Client: A glutamine on one of the target's helices sits amid lysines, glutamates and hydrophobic side chains, and my nanobody gathers around it. The target is a protein from Bacilli containing a CdiA C-terminal tRNA nuclease domain.

Target sequence: MKRTAIELEKLATDPAIGFRITEKTKAEREVGLALEALGEVQDISREPSGKADFIDSEGQKWDVKAYQSYLFKSNQNQIAEMIKSIQKSLSEQENVMIDTRGLSKTDFTTLQHFVLAENLSQLVKFWPLS

Starting nanobody: QVQLQESGGGLVQAGGSLRLSCATSTHLSSNFAVAWFRQAPGKEREFVAVLFILGDSTDYANSVKNRFTISRDNAKNTVYLQMNSLKPEDTAVYYCAAGRFTAVRNPNAGGVNWGQGTQVTVSS

In silico complex, binder last:
């Protein structure tokens, strides 16, 4: 799908904060567009109520989660909070896009194993993969 | 299929406490969650609390946050709802539900098993 400059700008706006554009919402757009280009989601737009970040052409809602691995926290504490966050979104019928740029390799691998073991690969997408 | 049986309902004065139990017929898989819902007369069933089996993490409706606590005793296959600081507006039939954690929080989702309910009445 080819978008105009106006359409691309709309993807960085967030209805929940008065359609403002922030560094966070630009990062969310980058994750969403990358997963769309990889064929993992189709024809995303901003979800109009603002409760989710995107809605795709199949009507699925998506939250972008930008996790950060912290040097001073135990690996188990960080992972438990991330898993809790994913469980909550999925329980609310909101699929998850994970921005992996702030994750350590250990945390990223652990989340990937969780997603695989629980058969969540269609509901939880990672970008970037490297 | 897992079968659910609620117990512990009754009449309690405003400000009081009550603990509900939801016994499950079998051990629940890690991809399950148990939720409590409630339904007052003439209203739709509303979410109260959820416990995710993997990690024992929990979440609550805003109206009960900090007053209700969901927990479980894995050895007894039982999930509890501890209700403190009860108010007349908490009066309802309380239902437990169990299923995959991706479905259990939505009362209209398929694949969720429901108990028969237990009445909680809070007098002023």
């Amino acid at each position: 799908m080819k978008r105009t400059a106006i359409e691309l700008e709309k993807l960085a706006t967030d209805p929940a904060i008065g359609f403002r554009i922030t560094e966070k919402t630009k990062a969310e757009r980058e994750v969403g567009l990358a997963l769309e280009a990889l064929g993992e989601v189709q024809d995303i737009s901003r979800e109009p109520s603002g409760k989710a970040d995107f809605i795709d052409s199949e009507g699925q809602k998506w939250d972008v989660k930008a996790y950060q691995s912290y040097l001073f926290k135990s690996n188990q504490n960080q992972i438990a909070e991330m898993i809790k966050s994913i469980q909550k979104s999925l329980s609310e019928q909101e699929n998850v896009m994970i921005d992996t740029r702030g994750l350590s390799k250990t945390d990223f691998t652990t989340l990937q194993h969780f997603v695989l073991a629980e058969n969540l690969s269609q509901l939880v997408k990672f970008w970037p993969l490297s | 299929q897992v079968q659910l049986q609620e117990s512990g309902g009754g009449l309690v004065q405003a400000g009081g406490s009550l603990r509900l139990s939801c016994a499950t017929s079998t051990h629940l898989s890690s991809n399950f969650a148990v939720a409590w819902f409630r339904q007052a007369p003439g209203k739709e069933r509303e979410f109260v609390a959820v416990l995710f089996i993997l990690g024992d993490s929990t979440d609550y409706a805003n109206s009960v946050k900090n007053r209700f606590t969901i927990s479980r005793d894995n050895a007894k296959n039982t999930v509890y709802l501890q209700m403190n600081s009860l108010k007349p507006e908490d009066t309802a039939v309380y239902y437990c539900a169990a299923g995959r954690f991706t479905a259990v929080r939505n009362p209209n989702a398929g694949g969720v098993n429901w108990g028969q309910g237990t009445q909680v009445t809070v007098s002023s």

Consultant: That is Gln87, numbering each chain sequentially rather than by an antibody scheme. The nanobody meets it with Phe52, Leu54 and Ser57 from CDR2 and Phe101 from CDR3. Every structure and outcome here is computed, not measured, with effects judged by comparing predicted interfaces.

Client: With the starting nanobody as parent, what does Phe101Trp/Arg105Lys do in CDR3?

Consultant: Computed binding goes down sharply, and the model cannot place the nanobody with confidence. In the parent, Phe101 rests against the target's Gln87, Leu90 and Leu120, while Arg105 forms a salt bridge to its Glu92. Lysine keeps the charge, so the larger tryptophan ring may be the misfit, though the pair cannot establish that.

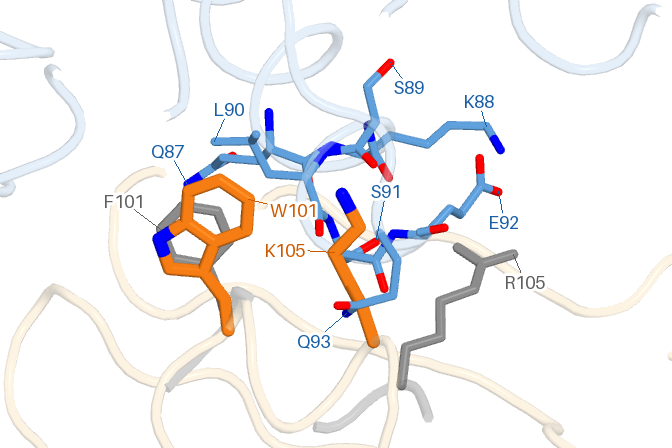
Phe101Trp/Arg105Lys on the parent's pose near target Gln87, Leu90 and Glu92, with old side chains gray, new ones orange and target residues blue. These views use one predicted model apiece and draw its polar contacts as dashes; some don't hold up in repeat predictions, and the text doesn't count them.

Client: What about Ser57Ile/Asp59Gly in CDR2?

Consultant: It is less likely to bind, by the model. Isoleucine lies against the target's Lys84, Gln87 and Lys88 but cannot make serine's hydrogen bond to Gln87, and glycine gives up the salt bridge to Lys88. The nanobody shifts, picking up contacts through Phe47, Val50 and Thr58, while Leu54 loses the target's Gln87 and Phe114, and Phe101 leaves Gln87. The new contacts apparently do not repay those losses.

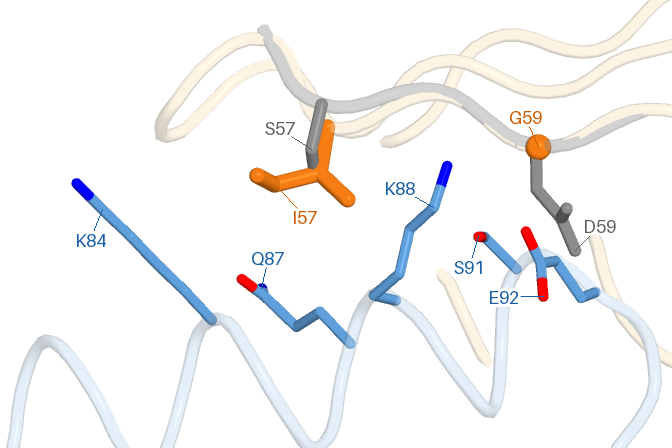
Ser57Ile/Asp59Gly near target Lys84, Gln87 and Lys88, with the parent laid onto the new pose.

Client: And Ser30Gly/Asn31Ser in CDR1?

Consultant: Computed binding falls a long way, leaving no reliable pose. Both original residues only graze the target's Glu118, so their contacts do not explain a drop this large. Glycine might loosen the loop.

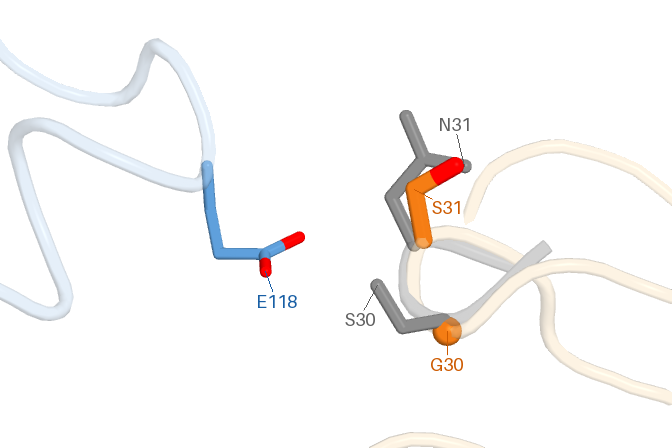
Ser30Gly/Asn31Ser on the parent's pose, beside target Glu118.

Client: How does Asn31Tyr/Leu54Asp fare?

Consultant: By the model, it is far less likely to bind, and its placement is uncertain. The parent's Leu54 leans on the target's Phe114 and hydrogen-bonds to Gln87 through its backbone. Aspartate would put a charge against that aromatic ring, a plausible cost, while tyrosine adds bulk near the target's Glu118.

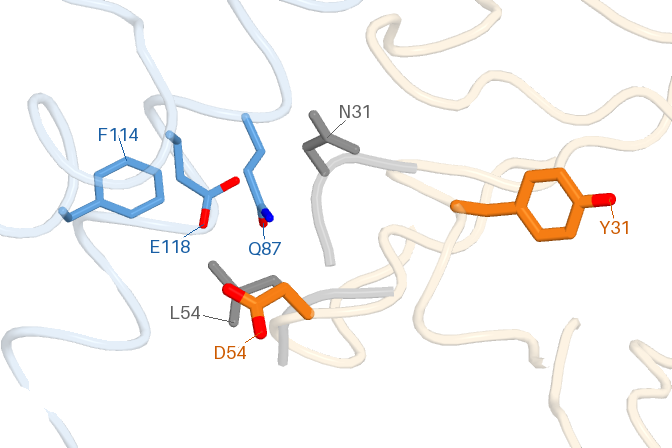
Asn31Tyr/Leu54Asp on the parent's pose, with target Gln87, Phe114 and Glu118.

Client: What happens with Phe52Tyr/Asn106Gly?

Consultant: Computed binding drops steeply, and no convincing complex emerges. Phe52 sits against the target's Gln87 and Ser91, where an added hydroxyl may lack room or a partner. Asn106 has no steady contact in the parent, but glycine there could alter the shape of CDR3.

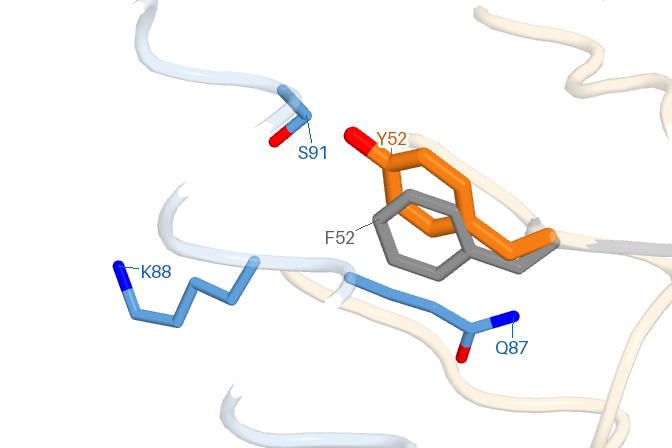
Phe52Tyr on the parent's pose, with target Gln87, Lys88 and Ser91.

Client: And Ser30Gly/Leu54Glu?

Consultant: This design is much less likely to bind, by the model, which finds no dependable pose. Glutamate is longer than aspartate but just as poor a chemical match for the target's Phe114. Ser30Gly also appeared in an earlier losing design, so either substitution could be responsible.

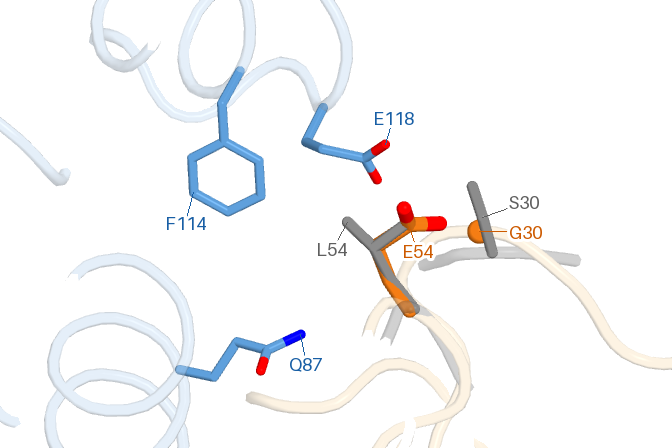
Ser30Gly/Leu54Glu on the parent's pose, near target Gln87, Phe114 and Glu118.

Client: What do the predictions say about Phe52Tyr/Arg105Phe?

Consultant: They show computed binding going far down, without a trustworthy pose. Besides adding the hydroxyl at the nanobody's position 52, this removes the positive charge that pairs with the target's Glu92. Phenylalanine would avoid arginine's possible repulsion from the target's Lys88, but it cannot form a salt bridge.

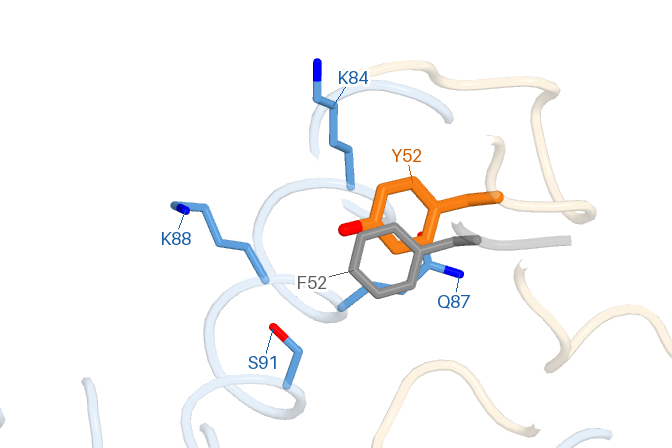
Phe52Tyr with target Lys84, Gln87, Lys88 and Ser91.

Client: How about Asn31Ser/Arg100Ser, in CDR1 and CDR3?

Consultant: There is a large fall in computed binding, and the pose is unresolved. Asn31 and Arg100 merely brush the target's Glu118, so direct contacts say little. Arginine may attract that glutamate from a distance, or the two residues may support their loops.

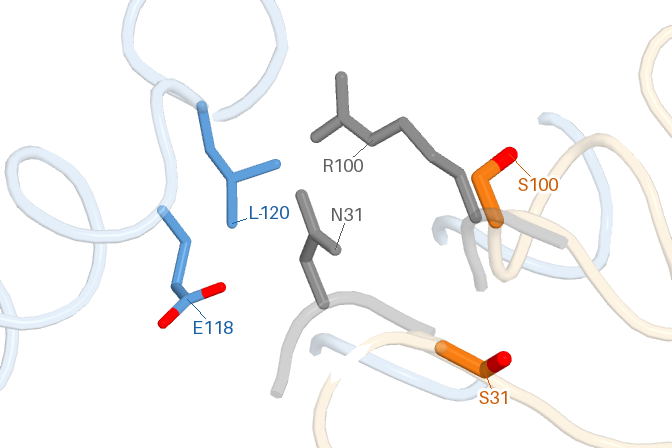
Asn31Ser/Arg100Ser on the parent's pose, near target Glu118 and Leu120.

Client: What comes of Phe52Asn/Ser57Arg?

Consultant: The model makes it far less likely to bind and settles on no clear arrangement. Asparagine cannot cover the target's Gln87 and Ser91 as broadly as a phenyl ring. Arginine would replace a small hydrogen-bonding residue with a long, positive one beside the target's Lys84. Both look unfavorable.

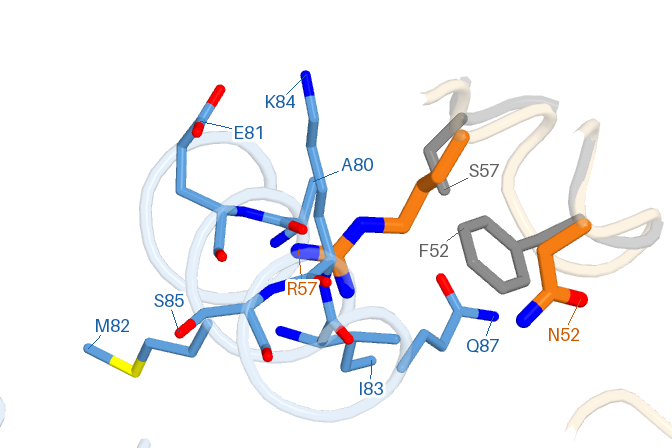
Phe52Asn/Ser57Arg on the parent's pose, with target Ile83, Lys84 and Gln87.

Client: And Leu54Ala/Asp59Phe?

Consultant: Down goes computed binding, by a wide margin, with no credible pose. Alanine is nonpolar but probably too short to reach the target's Phe114. Phenylalanine removes the charge that paired with its Lys88 and brings a ring to a highly polar patch.

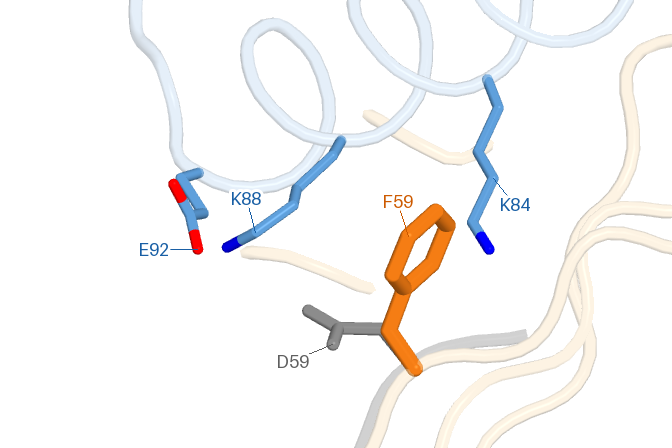
Asp59Phe on the parent's pose, among target Lys84, Lys88 and Glu92.

Client: What of Leu54Asn/Asp59Trp?

Consultant: Binding is much less likely, by the model, and the nanobody's position is again uncertain. Asparagine is close to leucine in size but polar, so it would offer the target's Phe114 little hydrophobic surface. Tryptophan sacrifices the salt bridge to the target's Lys88 and needs far more space than aspartate.

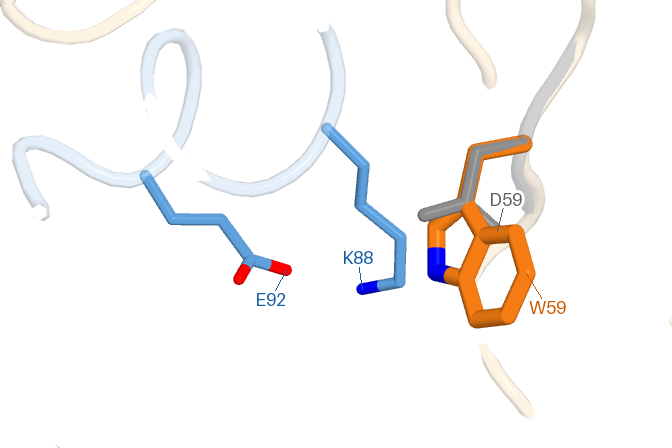
Asp59Trp on the parent's pose, beside target Lys88 and Glu92.

Client: How does Leu54Tyr/Ser57Asp turn out?

Consultant: Computed binding goes down heavily, and no pose can be trusted. In principle tyrosine could stack on the target's Phe114 and aspartate could pair with its Lys84, yet the combination shows no benefit. Perhaps this part of CDR2 needs the shapes of leucine and serine to fit around the target's Gln87.

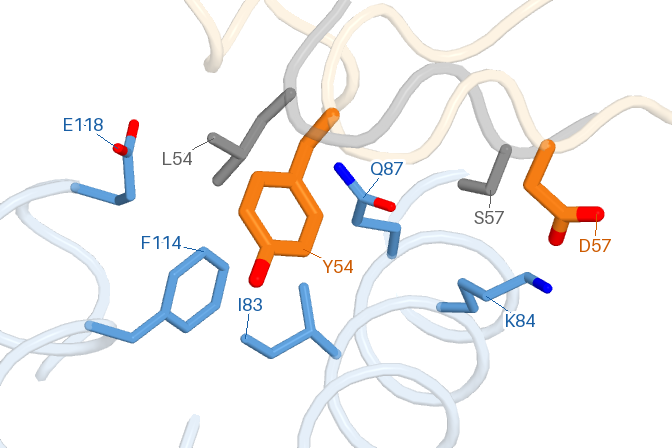
Leu54Tyr/Ser57Asp with target Lys84, Gln87 and Phe114.

Client: And Ser57Asp/Asp59Gly?

Consultant: It comes out far less likely to bind, by the model, with no well-defined complex. In effect the negative charge moves along CDR2, from beside the target's Lys88 to beside its Lys84. Asp59Gly kept a pose when paired with isoleucine, which suggests that aspartate is the harder residue to accommodate at the nanobody's position 57.

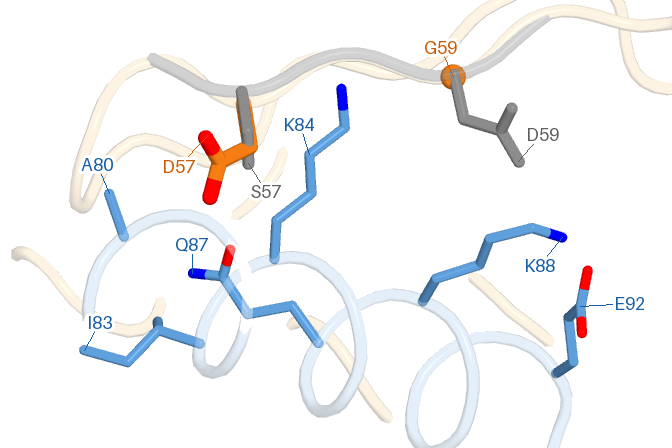
Ser57Asp/Asp59Gly on the parent's pose, near target Lys84, Gln87 and Lys88.

Client: What does Phe52Gly/Arg100Glu give?

Consultant: It gives a steep decline in computed binding and no firm placement. Glycine removes the whole ring that lay on the target's Gln87 and Ser91. Glutamate reverses a charge near the target's Glu118 and could repel it. Their shares of the loss cannot be separated.

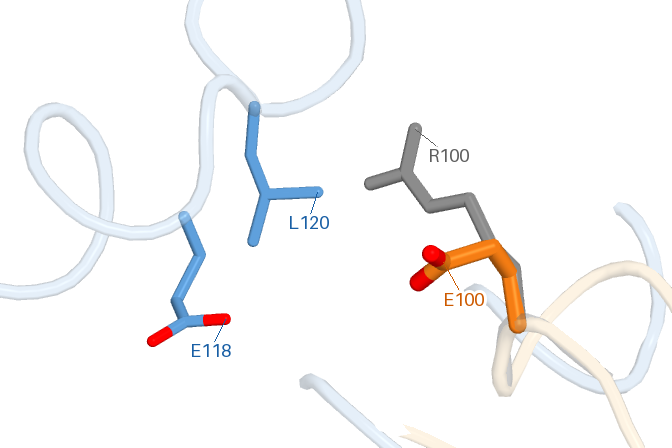
Arg100Glu on the parent's pose, near target Glu118 and Leu120.

Client: What about Arg105Lys/Gly110Pro?

Consultant: Computed binding goes up, and this design becomes the parent. Lys105 keeps the salt bridge to the target's Glu92 and still lies against Ser91, though it packs less against Glu92 and remains near the like-charged Lys88. Neither glycine nor proline at the nanobody's position 110 contacts the target steadily, so contacts do not explain the gain. Proline may stiffen CDR3 in a useful shape, but neither substitution is isolated. Since lysine is tolerated here, suspicion for the earlier Phe101Trp/Arg105Lys loss falls more on tryptophan.

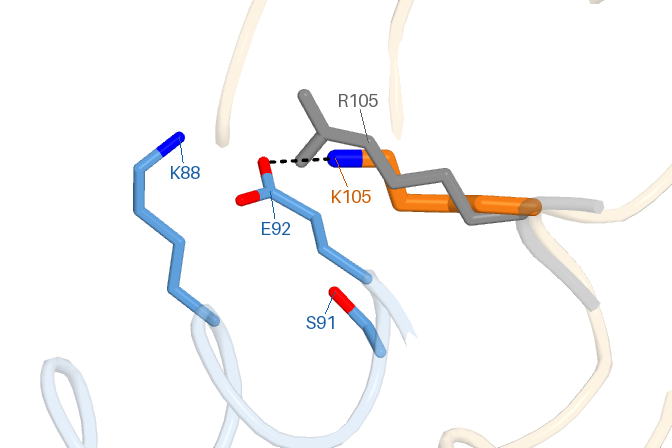
Arg105Lys with target Lys88, Ser91 and Glu92.

Client: On that parent, how does Thr58Glu/Thr102Val do?

Consultant: By the model, it is far less likely to bind, and it has no reliable pose. Thr58 makes only a glancing contact with the target's Lys84, which glutamate might have been expected to attract. Thr102 hydrogen-bonds to the target's Gln93 through its backbone, something valine could also do. The contacts offer no clear explanation.

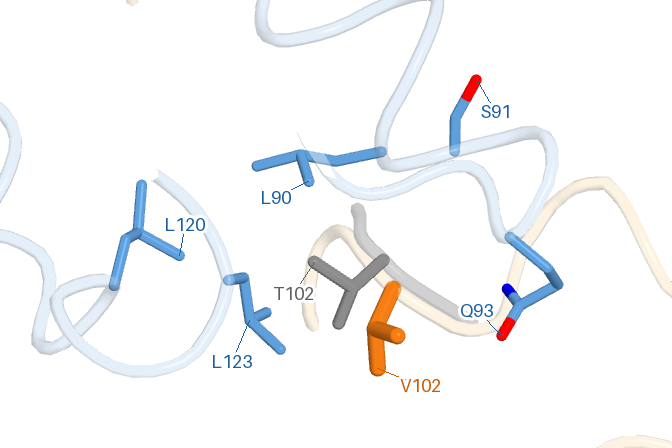
Thr58Glu/Thr102Val on the parent's pose, with target Leu90, Gln93 and Leu123.

Client: And Thr102Val/Val104Ile on the same parent?

Consultant: This one is more likely to bind, by the model, and both substitutions are carried forward. Val102 gives up the backbone hydrogen bond to the target's Gln93 and nestles against its Leu90 and Leu123, neighbors that suit a methyl in place of threonine's hydroxyl. Where Val104 had no steady contact, Ile104 rests on the target's Ser91 and bonds to it backbone to backbone.

The nanobody's Ala103 adds a similar bond to the target's Leu90 and touches Gln93, and its Asn31 gains a backbone hydrogen bond to Glu118. CDR3 seems to seat more closely against the end of the helix, though the credit belongs to the pair. Valine's presence here also points to Thr58Glu as the likelier problem in the previous design.

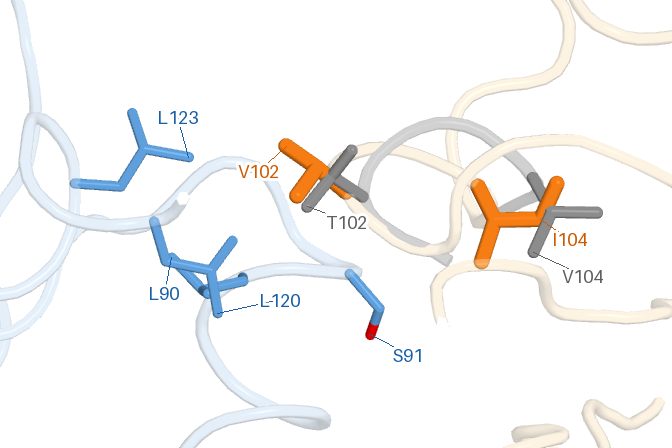
Thr102Val/Val104Ile with target Leu90, Ser91, Leu120 and Leu123.

Client: Which design is best overall?

Consultant: The one carrying Thr102Val/Val104Ile/Arg105Lys/Gly110Pro, all in CDR3. Its computed binding is far above that of the starting nanobody, and its interface is predicted with confidence.

Final nanobody: QVQLQESGGGLVQAGGSLRLSCATSTHLSSNFAVAWFRQAPGKEREFVAVLFILGDSTDYANSVKNRFTISRDNAKNTVYLQMNSLKPEDTAVYYCAAGRFVAIKNPNAPGVNWGQGTQVTVSS

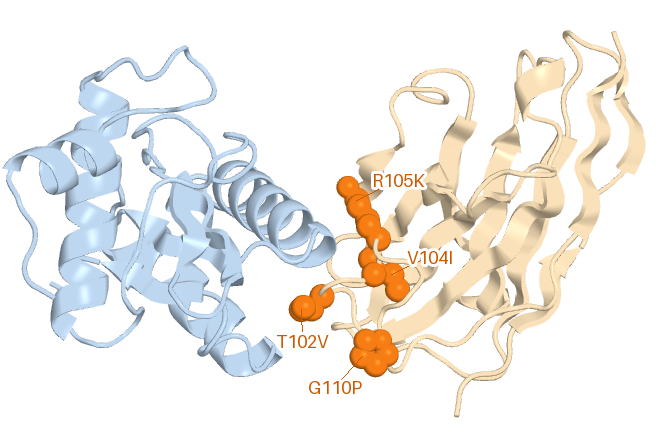
The whole final complex, with the target pale blue, the nanobody pale orange and side chains that differ from the start as orange spheres.

Client: So what does this target want from a binder?

Consultant: The predictions favor hydrophobic CDR3 side chains on the target's leucines, with Phe101 against Leu90 and Leu120, and Val102 against Leu90 and Leu123. The backbone from Ala103 to Lys105 then hydrogen-bonds to the backbone of the target's Leu90 and Ser91, with Ile104 packed on Ser91. They also favor a positive side chain at position 105 for the target's Glu92, with proline further along at 110.

In CDR2, they favor keeping Phe52 over the target's Gln87 and Ser91, Leu54 on its Phe114, and a small Ser57 hydrogen-bonded to Gln87. Asp59 stays against the target's Lys88, although the final model no longer shows their salt bridge. At the edges, the nanobody's Ser30 and Asn31 hydrogen-bond to the target's Glu118, and its Asn106 to Gln93.

The predictions disfavor polar, shortened or aromatic replacements for Leu54, new charges at positions 57 and 58, changes to Phe52, Asp59 or Arg100, a larger ring at 101, and trimming Ser30 and Asn31. Every substitution comes as part of a pair, so these cautions are inferences about each position.